Side-chain edits in a nanobody designed against a Veillonella N-acetyltransferase

Target, an N-acetyltransferase from Veillonella sp. (possibly a single domain): MLDLIITVHDEANVGEIHAYTQDNVLAGRITYVKNDAHHITIEHTYVEEAFNGQGVGGQLVKAAIEYCEANNIKITPVCPYVVHYFEKHADEVASVLYK

Starting binder, a nanobody (VHH): QVQLQESGGGLVQAGGSLRLSCAASGRTSRSAAMGWFRQAPGKEREFVTAINWIGGSTNYADSVKGRFTISRDNAKNTAYLQMNSLKPEDTAVYYCAGSFLNSPTQAELYTYWGQGTQVTVSS

The site comprised the target's N-terminal segment, including the strand residues Ile5 to Val8, a nearby patch around Tyr20, and a helical face running from Gln59 to Asn71. In the starting binder, CDR1 paired its backbone with the N-terminal segment, CDR2 lay against target Ile5, Tyr20 and Asn24, and CDR3 bridged strand and helix. Residues are numbered sequentially along each chain, without an antibody numbering scheme.

Every structure and binding outcome described here was computed, not measured. Each step edited the best design so far, called the reference, and was compared with it.

In step 1, predicted binding after L101N, in CDR3, remained comparable. Binder Leu101 had packed against target Val8, which the polar asparagine only grazed. That hydrophobic contact seemed to contribute little, and the starting design remained the reference.

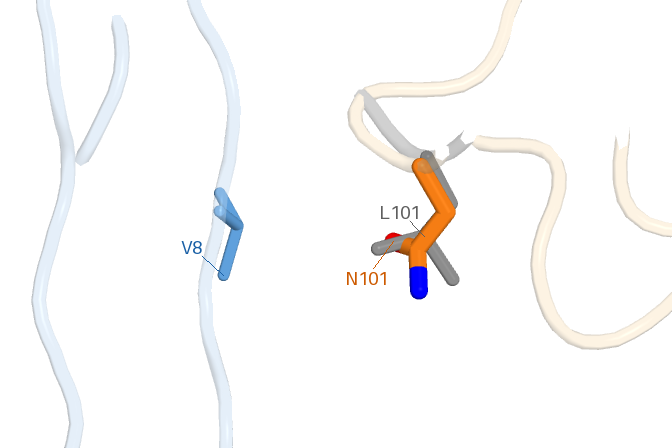
L101N beside target Val8, with the old side chain in gray, the new one in orange and target residues in blue. Throughout, dashed lines are the polar contacts of just the one model drawn; only those that persist from model to model count as bonds in the text.

In step 2, given F100Y and L101F, predicted binding rose. Binder Tyr100 kept the phenylalanine's backbone hydrogen bonding to target Val8 and its packing on Ile6, Val8 and Tyr67, though not on Ala63. The larger binder Phe101 reached target Asp10 as well as Val8. This step could not apportion the gain, and both edits entered the reference.

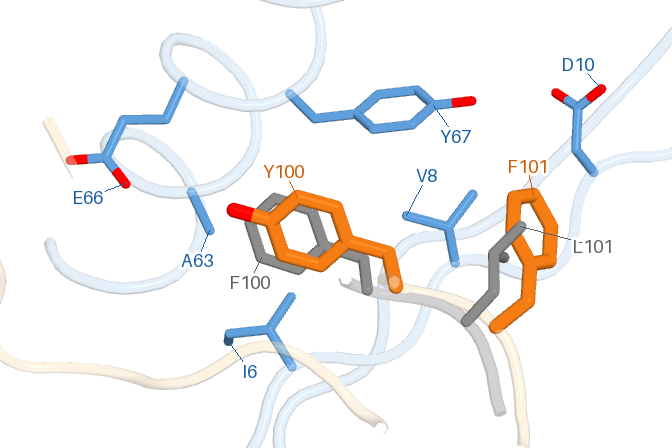
F100Y and L101F with target Ile6, Val8, Asp10, Ala63, Glu66 and Tyr67.

In step 3, A32M appeared to leave the modelled binder far worse at binding. Binder Ala32, in CDR1, had hydrogen-bonded backbone to backbone with target Ile6 and packed on Thr7. The variant had no reliable pose, perhaps because methionine could not fit where the backbones ran so close.

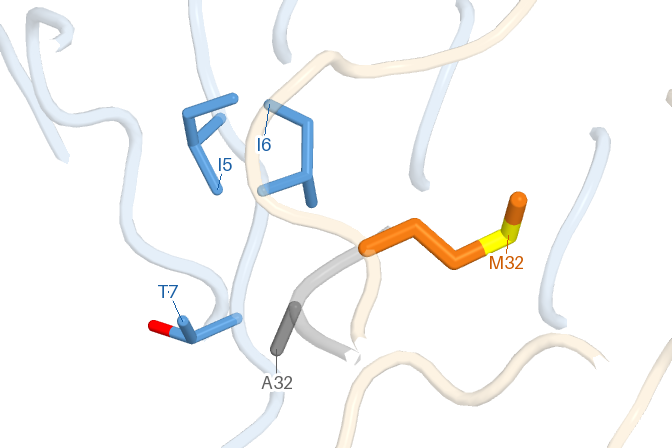
A32M, laid onto the earlier design's pose, with target Ile5, Ile6 and Thr7.

In step 4, predicted binding after T28Q and Y100Q deteriorated sharply, and the complex could not be modelled with confidence. Binder Thr28 had rested on target Met1, and binder Tyr100 on Ile6, Val8 and Tyr67. Losing the ring from that hydrophobic patch was a plausible cause, but the edits were not separated.

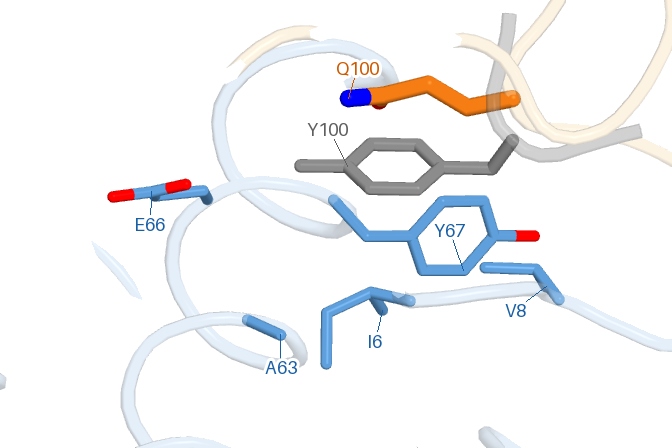
Y100Q with target Ile6, Val8, Ala63, Glu66 and Tyr67.

In step 5, given R30G, predicted binding dropped, and the binder's placement became uncertain. Binder Arg30 had formed a salt bridge with target Asp3, packed on Ile5 and made backbone hydrogen bonds with Leu4 and Ile6. Glycine offered no side chain to pack and may also have loosened the paired backbone.

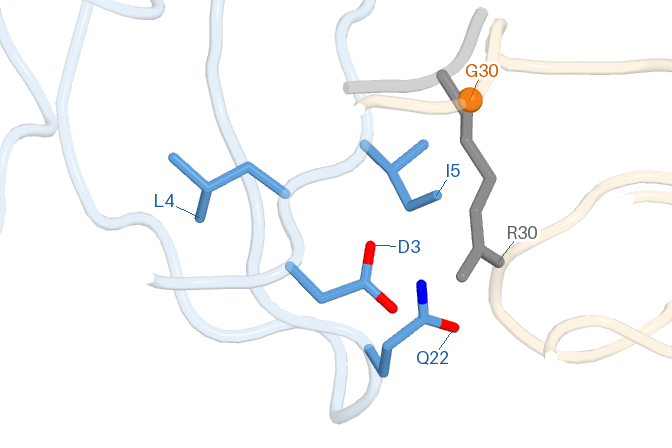
R30G with target Asp3, Leu4, Ile5 and Gln22.

In step 6, R30K with F101M left the modelled binder no better or worse at binding. Binder Lys30, also long and positively charged, reproduced the arginine's contacts. Binder Met101 packed on target Tyr67 instead of Val8 and Asp10, while binder Tyr100 gained contact with target Ala63, and binder Thr111 with target Glu66. Neither edit was kept.

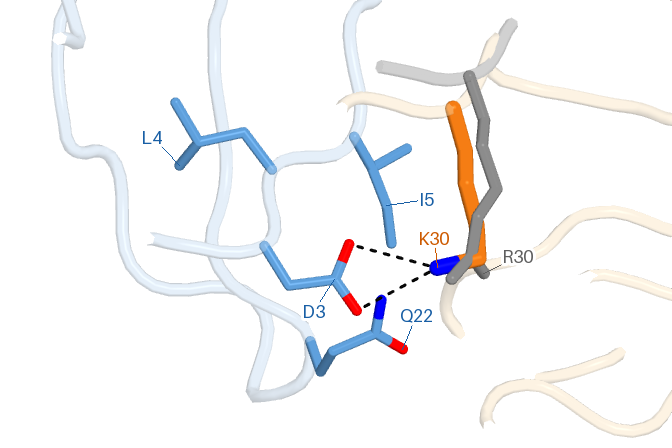
R30K with target Asp3, Leu4, Ile5 and Gln22.

In step 7, predicted binding after S31R deteriorated greatly. Binder Ser31 had only brushed target Ile5 and Ile6, yet the variant found no dependable pose. A long, charged side chain may have been hard to accommodate between binder residues 30 and 32, both paired with the target's backbone.

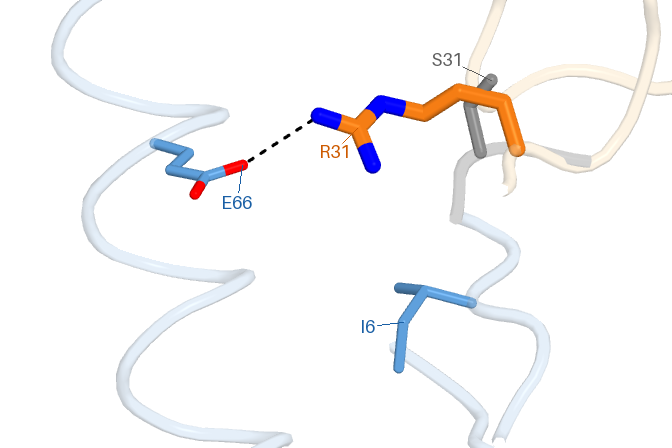
S31R with target Ile6 and Glu66.

In step 8, given R30F, predicted binding fell, and no trustworthy pose emerged. Phenylalanine could not retain binder Arg30's salt bridge to target Asp3, and its rigid ring may have fitted against Ile5 less well than the arginine's flexible stem.

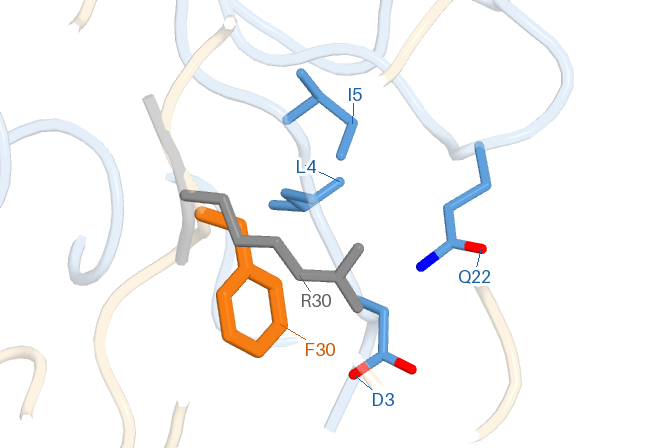
R30F with target Asp3, Leu4, Ile5 and Gln22.

In step 9, S31L left the modelled binder binding about as well as before. Like serine, the leucine made only glancing contact with target Ile5 and Ile6. Binder Ser29 gained a hydrogen bond to target Gln59 and lost its packing on Leu4. Position 31 thus tolerated moderate, uncharged bulk without benefiting, and the reference was unchanged.

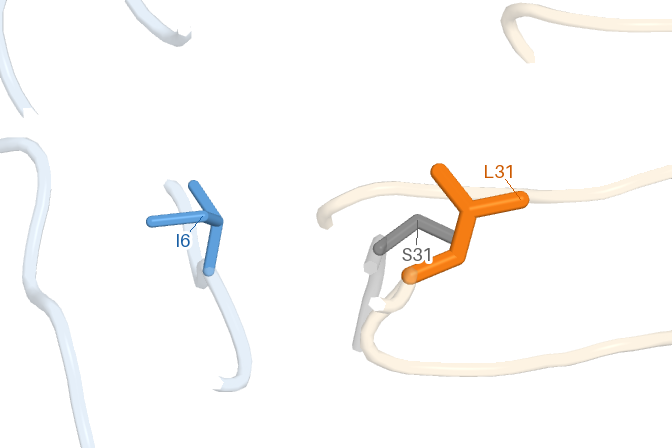
S31L beside target Ile6.

In step 10, predicted binding after A32P deteriorated severely, with no credible pose. Proline lacks the backbone amide hydrogen and restricts the chain's shape, so it probably disrupted the pairing that binder Ala32 had made with target Ile6.

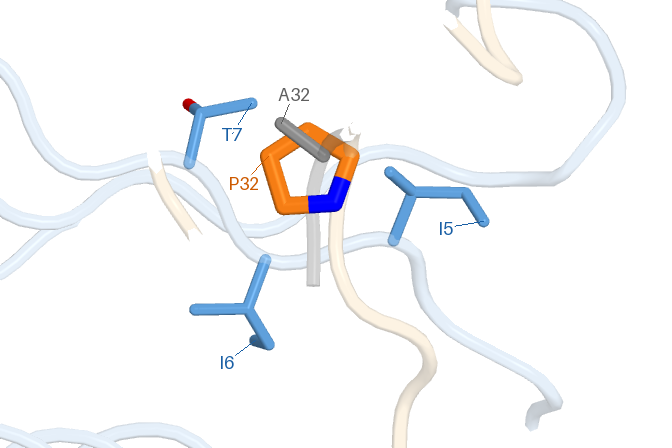
A32P with target Ile5, Ile6 and Thr7.

In step 11, given S29K, predicted binding dropped. Binder Ser29 had sat against target Leu4 and Ile6, whereas lysine made no lasting contact, and binder Arg30 lost its backbone hydrogen bond to target Leu4. The long, charged side chain apparently suited this hydrophobic spot poorly and loosened the neighbouring pairing.

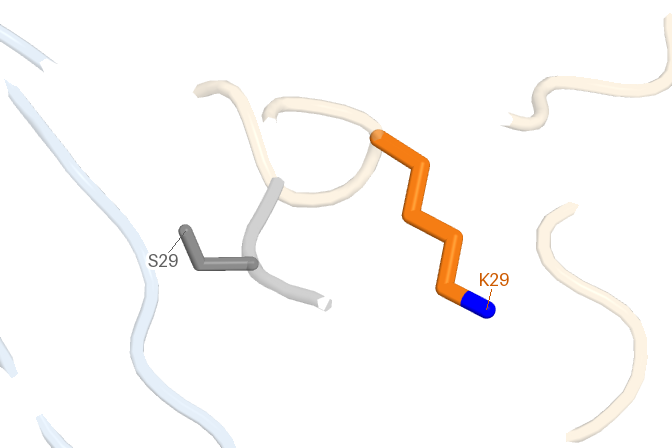
S29K, with the old binder laid onto the new pose and no target residue close enough to be drawn.

In step 12, R30L left the modelled binder far better at binding. Binder Leu30 gave up the salt bridge to target Asp3 but kept the packing on Ile5 and the backbone bonds to Leu4 and Ile6. Binder Tyr100 gained contact with target Ala63 and binder Thr111 with target Glu66, while binder Ser29 lost contact with target Ile6. The same gains had brought no benefit in step 6, so they were an unlikely explanation alone. Position 30 seemed instead to need aliphatic packing on Ile5, which leucine supplied compactly, arginine and lysine through their stems, and glycine and phenylalanine not at all. R30L entered the reference.

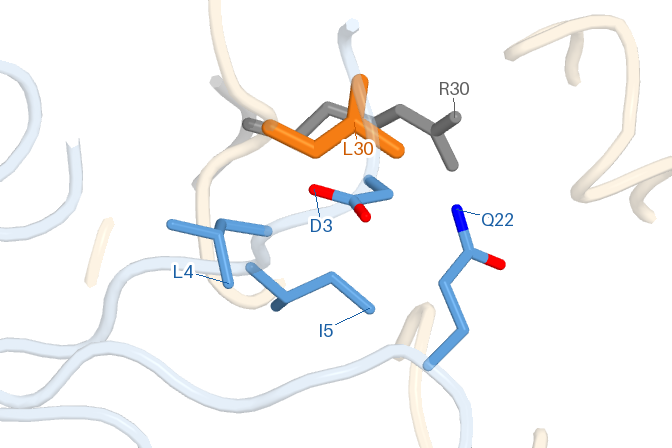
R30L with target Asp3, Leu4, Ile5 and Gln22.

In step 13, predicted binding after Y100F deteriorated. In the current reference, binder Tyr100 hydrogen-bonded to target Glu66. Phenylalanine kept the ring packing and backbone pairing but lost that bond, and binder Thr111 also lost contact with Glu66. New contacts from binder Thr28 to target Met1 and Gln59, and from binder Ser29 to target Ile6, did not compensate. This reversal suggested that the tyrosine hydroxyl mattered, at least alongside Leu30.

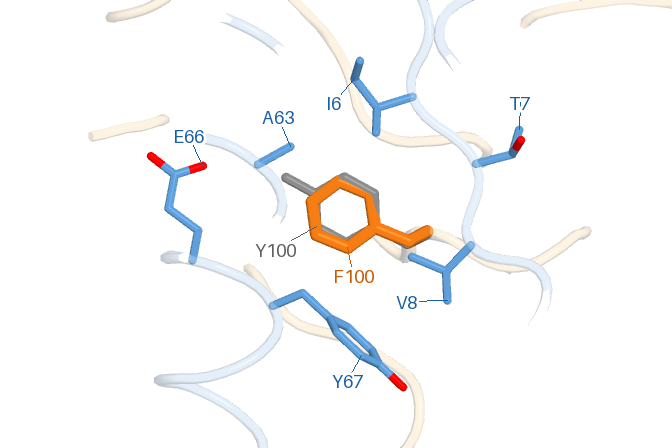
Y100F with target Ile6, Thr7, Val8, Ala63, Glu66 and Tyr67.

In step 14, given T28Y, predicted binding dropped steeply. Binder Thr28 had lightly touched target Leu2, Gln59 and Lys62. Tyrosine packed on Met1 and Gln59, and binder Ser29 regained contact with target Ile6. These added contacts did not explain the loss.

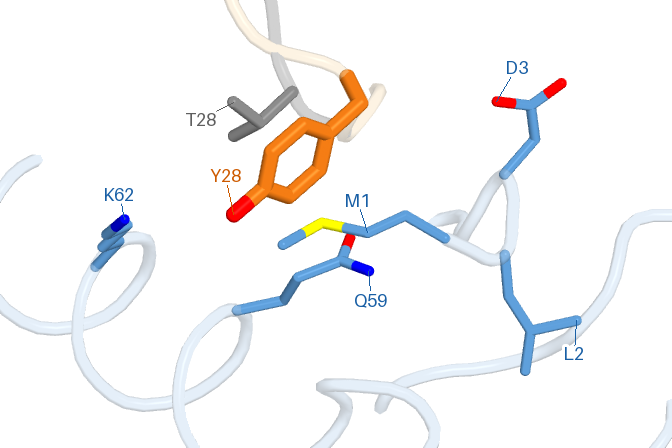
T28Y with target Met1, Leu2, Asp3, Gln59 and Lys62.

In step 15, A32K with I54L left the modelled binder much worse at binding, without a reliable pose. Binder Ala32 had lain against target Ile6 and Thr7, and binder Ile54, in CDR2, against target Ile5, Tyr20 and Asn24. The earlier results at position 32 made lysine the likelier cause, but I54L was never tested alone.

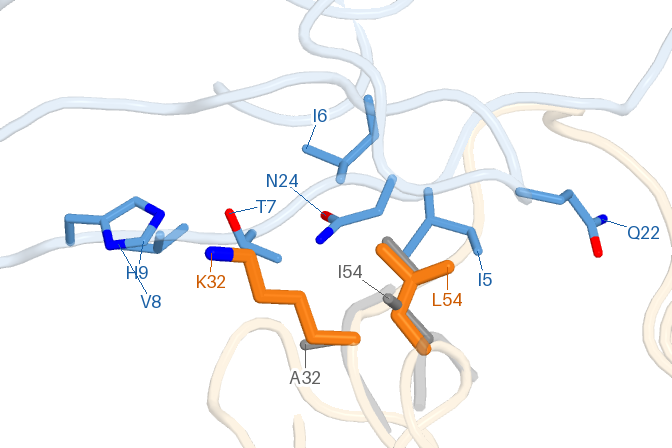
A32K and I54L, laid onto the earlier design's pose, with target Ile5 to His9, Gln22 and Asn24.

In step 16, predicted binding after Y100D deteriorated drastically, and the pose was unresolved. Binder Tyr100 had covered target Ile6, Val8, Ala63 and Tyr67 and hydrogen-bonded to Glu66. Aspartate would have left that largely hydrophobic patch unfilled and brought a like charge near the glutamate.

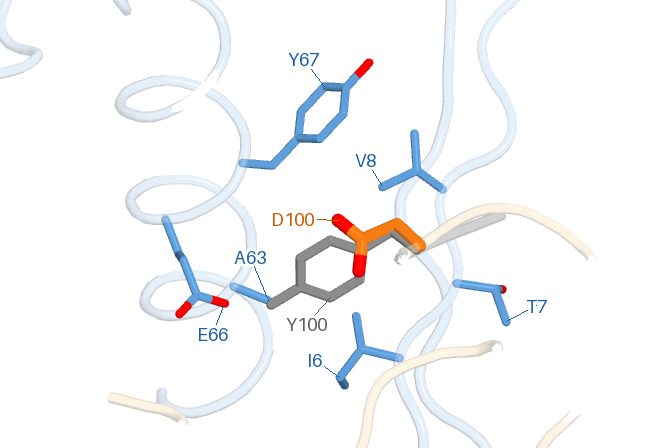
Y100D, laid onto the earlier design's pose, with target Ile6, Thr7, Val8, Ala63, Glu66 and Tyr67.

In step 17, given A33S, predicted binding rose. Neither alanine nor serine at this CDR1 position made steady contact with the target, although binder Thr111 gained packing on target Ala70. The effect was presumably indirect, and the contacts did not reveal its origin. A33S entered the reference.

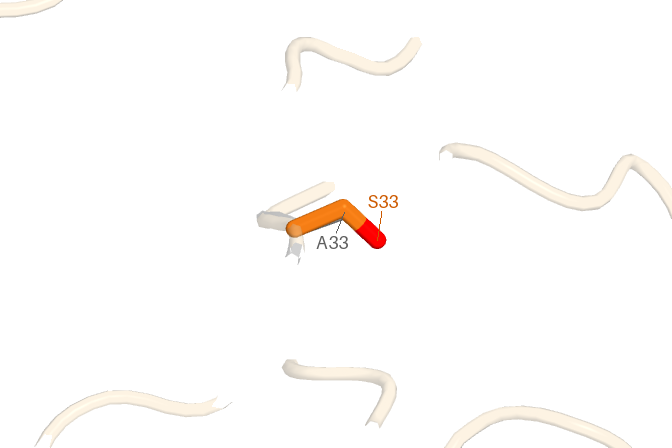
A33S, with no target residue close enough to be drawn.

This last reference, carrying R30L, A33S, F100Y and L101F, was the best design overall. It had a confidently modelled interface and was predicted to bind far better than the starting nanobody.

Final binder: QVQLQESGGGLVQAGGSLRLSCAASGRTSLSASMGWFRQAPGKEREFVTAINWIGGSTNYADSVKGRFTISRDNAKNTAYLQMNSLKPEDTAVYYCAGSYFNSPTQAELYTYWGQGTQVTVSS

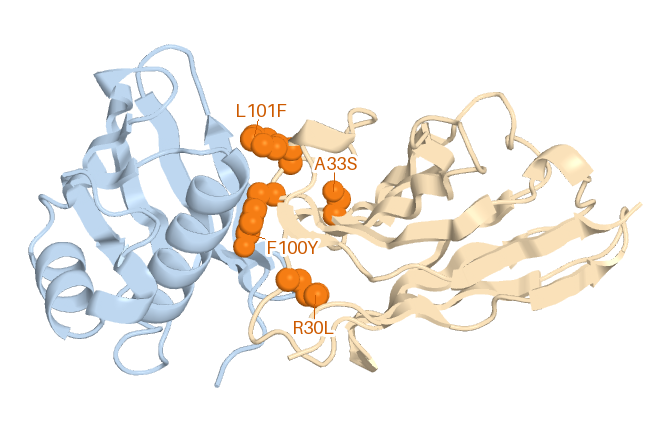
The final complex, with the target in pale blue, the binder in pale orange and the side chains that differ from the start as orange spheres.

The predictions favored a binder that paired its backbone with target Leu4, Ile6 and Val8 through positions 30, 32 and 100. Leucine was preferred at binder position 30, against target Ile5, even at the cost of a salt bridge. Alanine suited position 32, against target Thr7. Tyrosine suited position 100, filling the hydrophobic patch between strand and helix while hydrogen-bonding to target Glu66. Small residues were favored at 28 and 29, and serine at 33, while 101 appeared permissive. Other contacts in the final model, not tested individually, were binder Arg27's salt bridge to target Glu66, binder Trp53 and Ile54 on target Ile5, binder Thr111 on the helix, and a hydrogen bond from framework Asn74 to target Gln22.

The predictions disfavored tyrosine at binder position 28, long positive side chains at 29 or 31, glycine or phenylalanine at 30, bulk or proline at 32, and removal of the ring or hydroxyl at 100.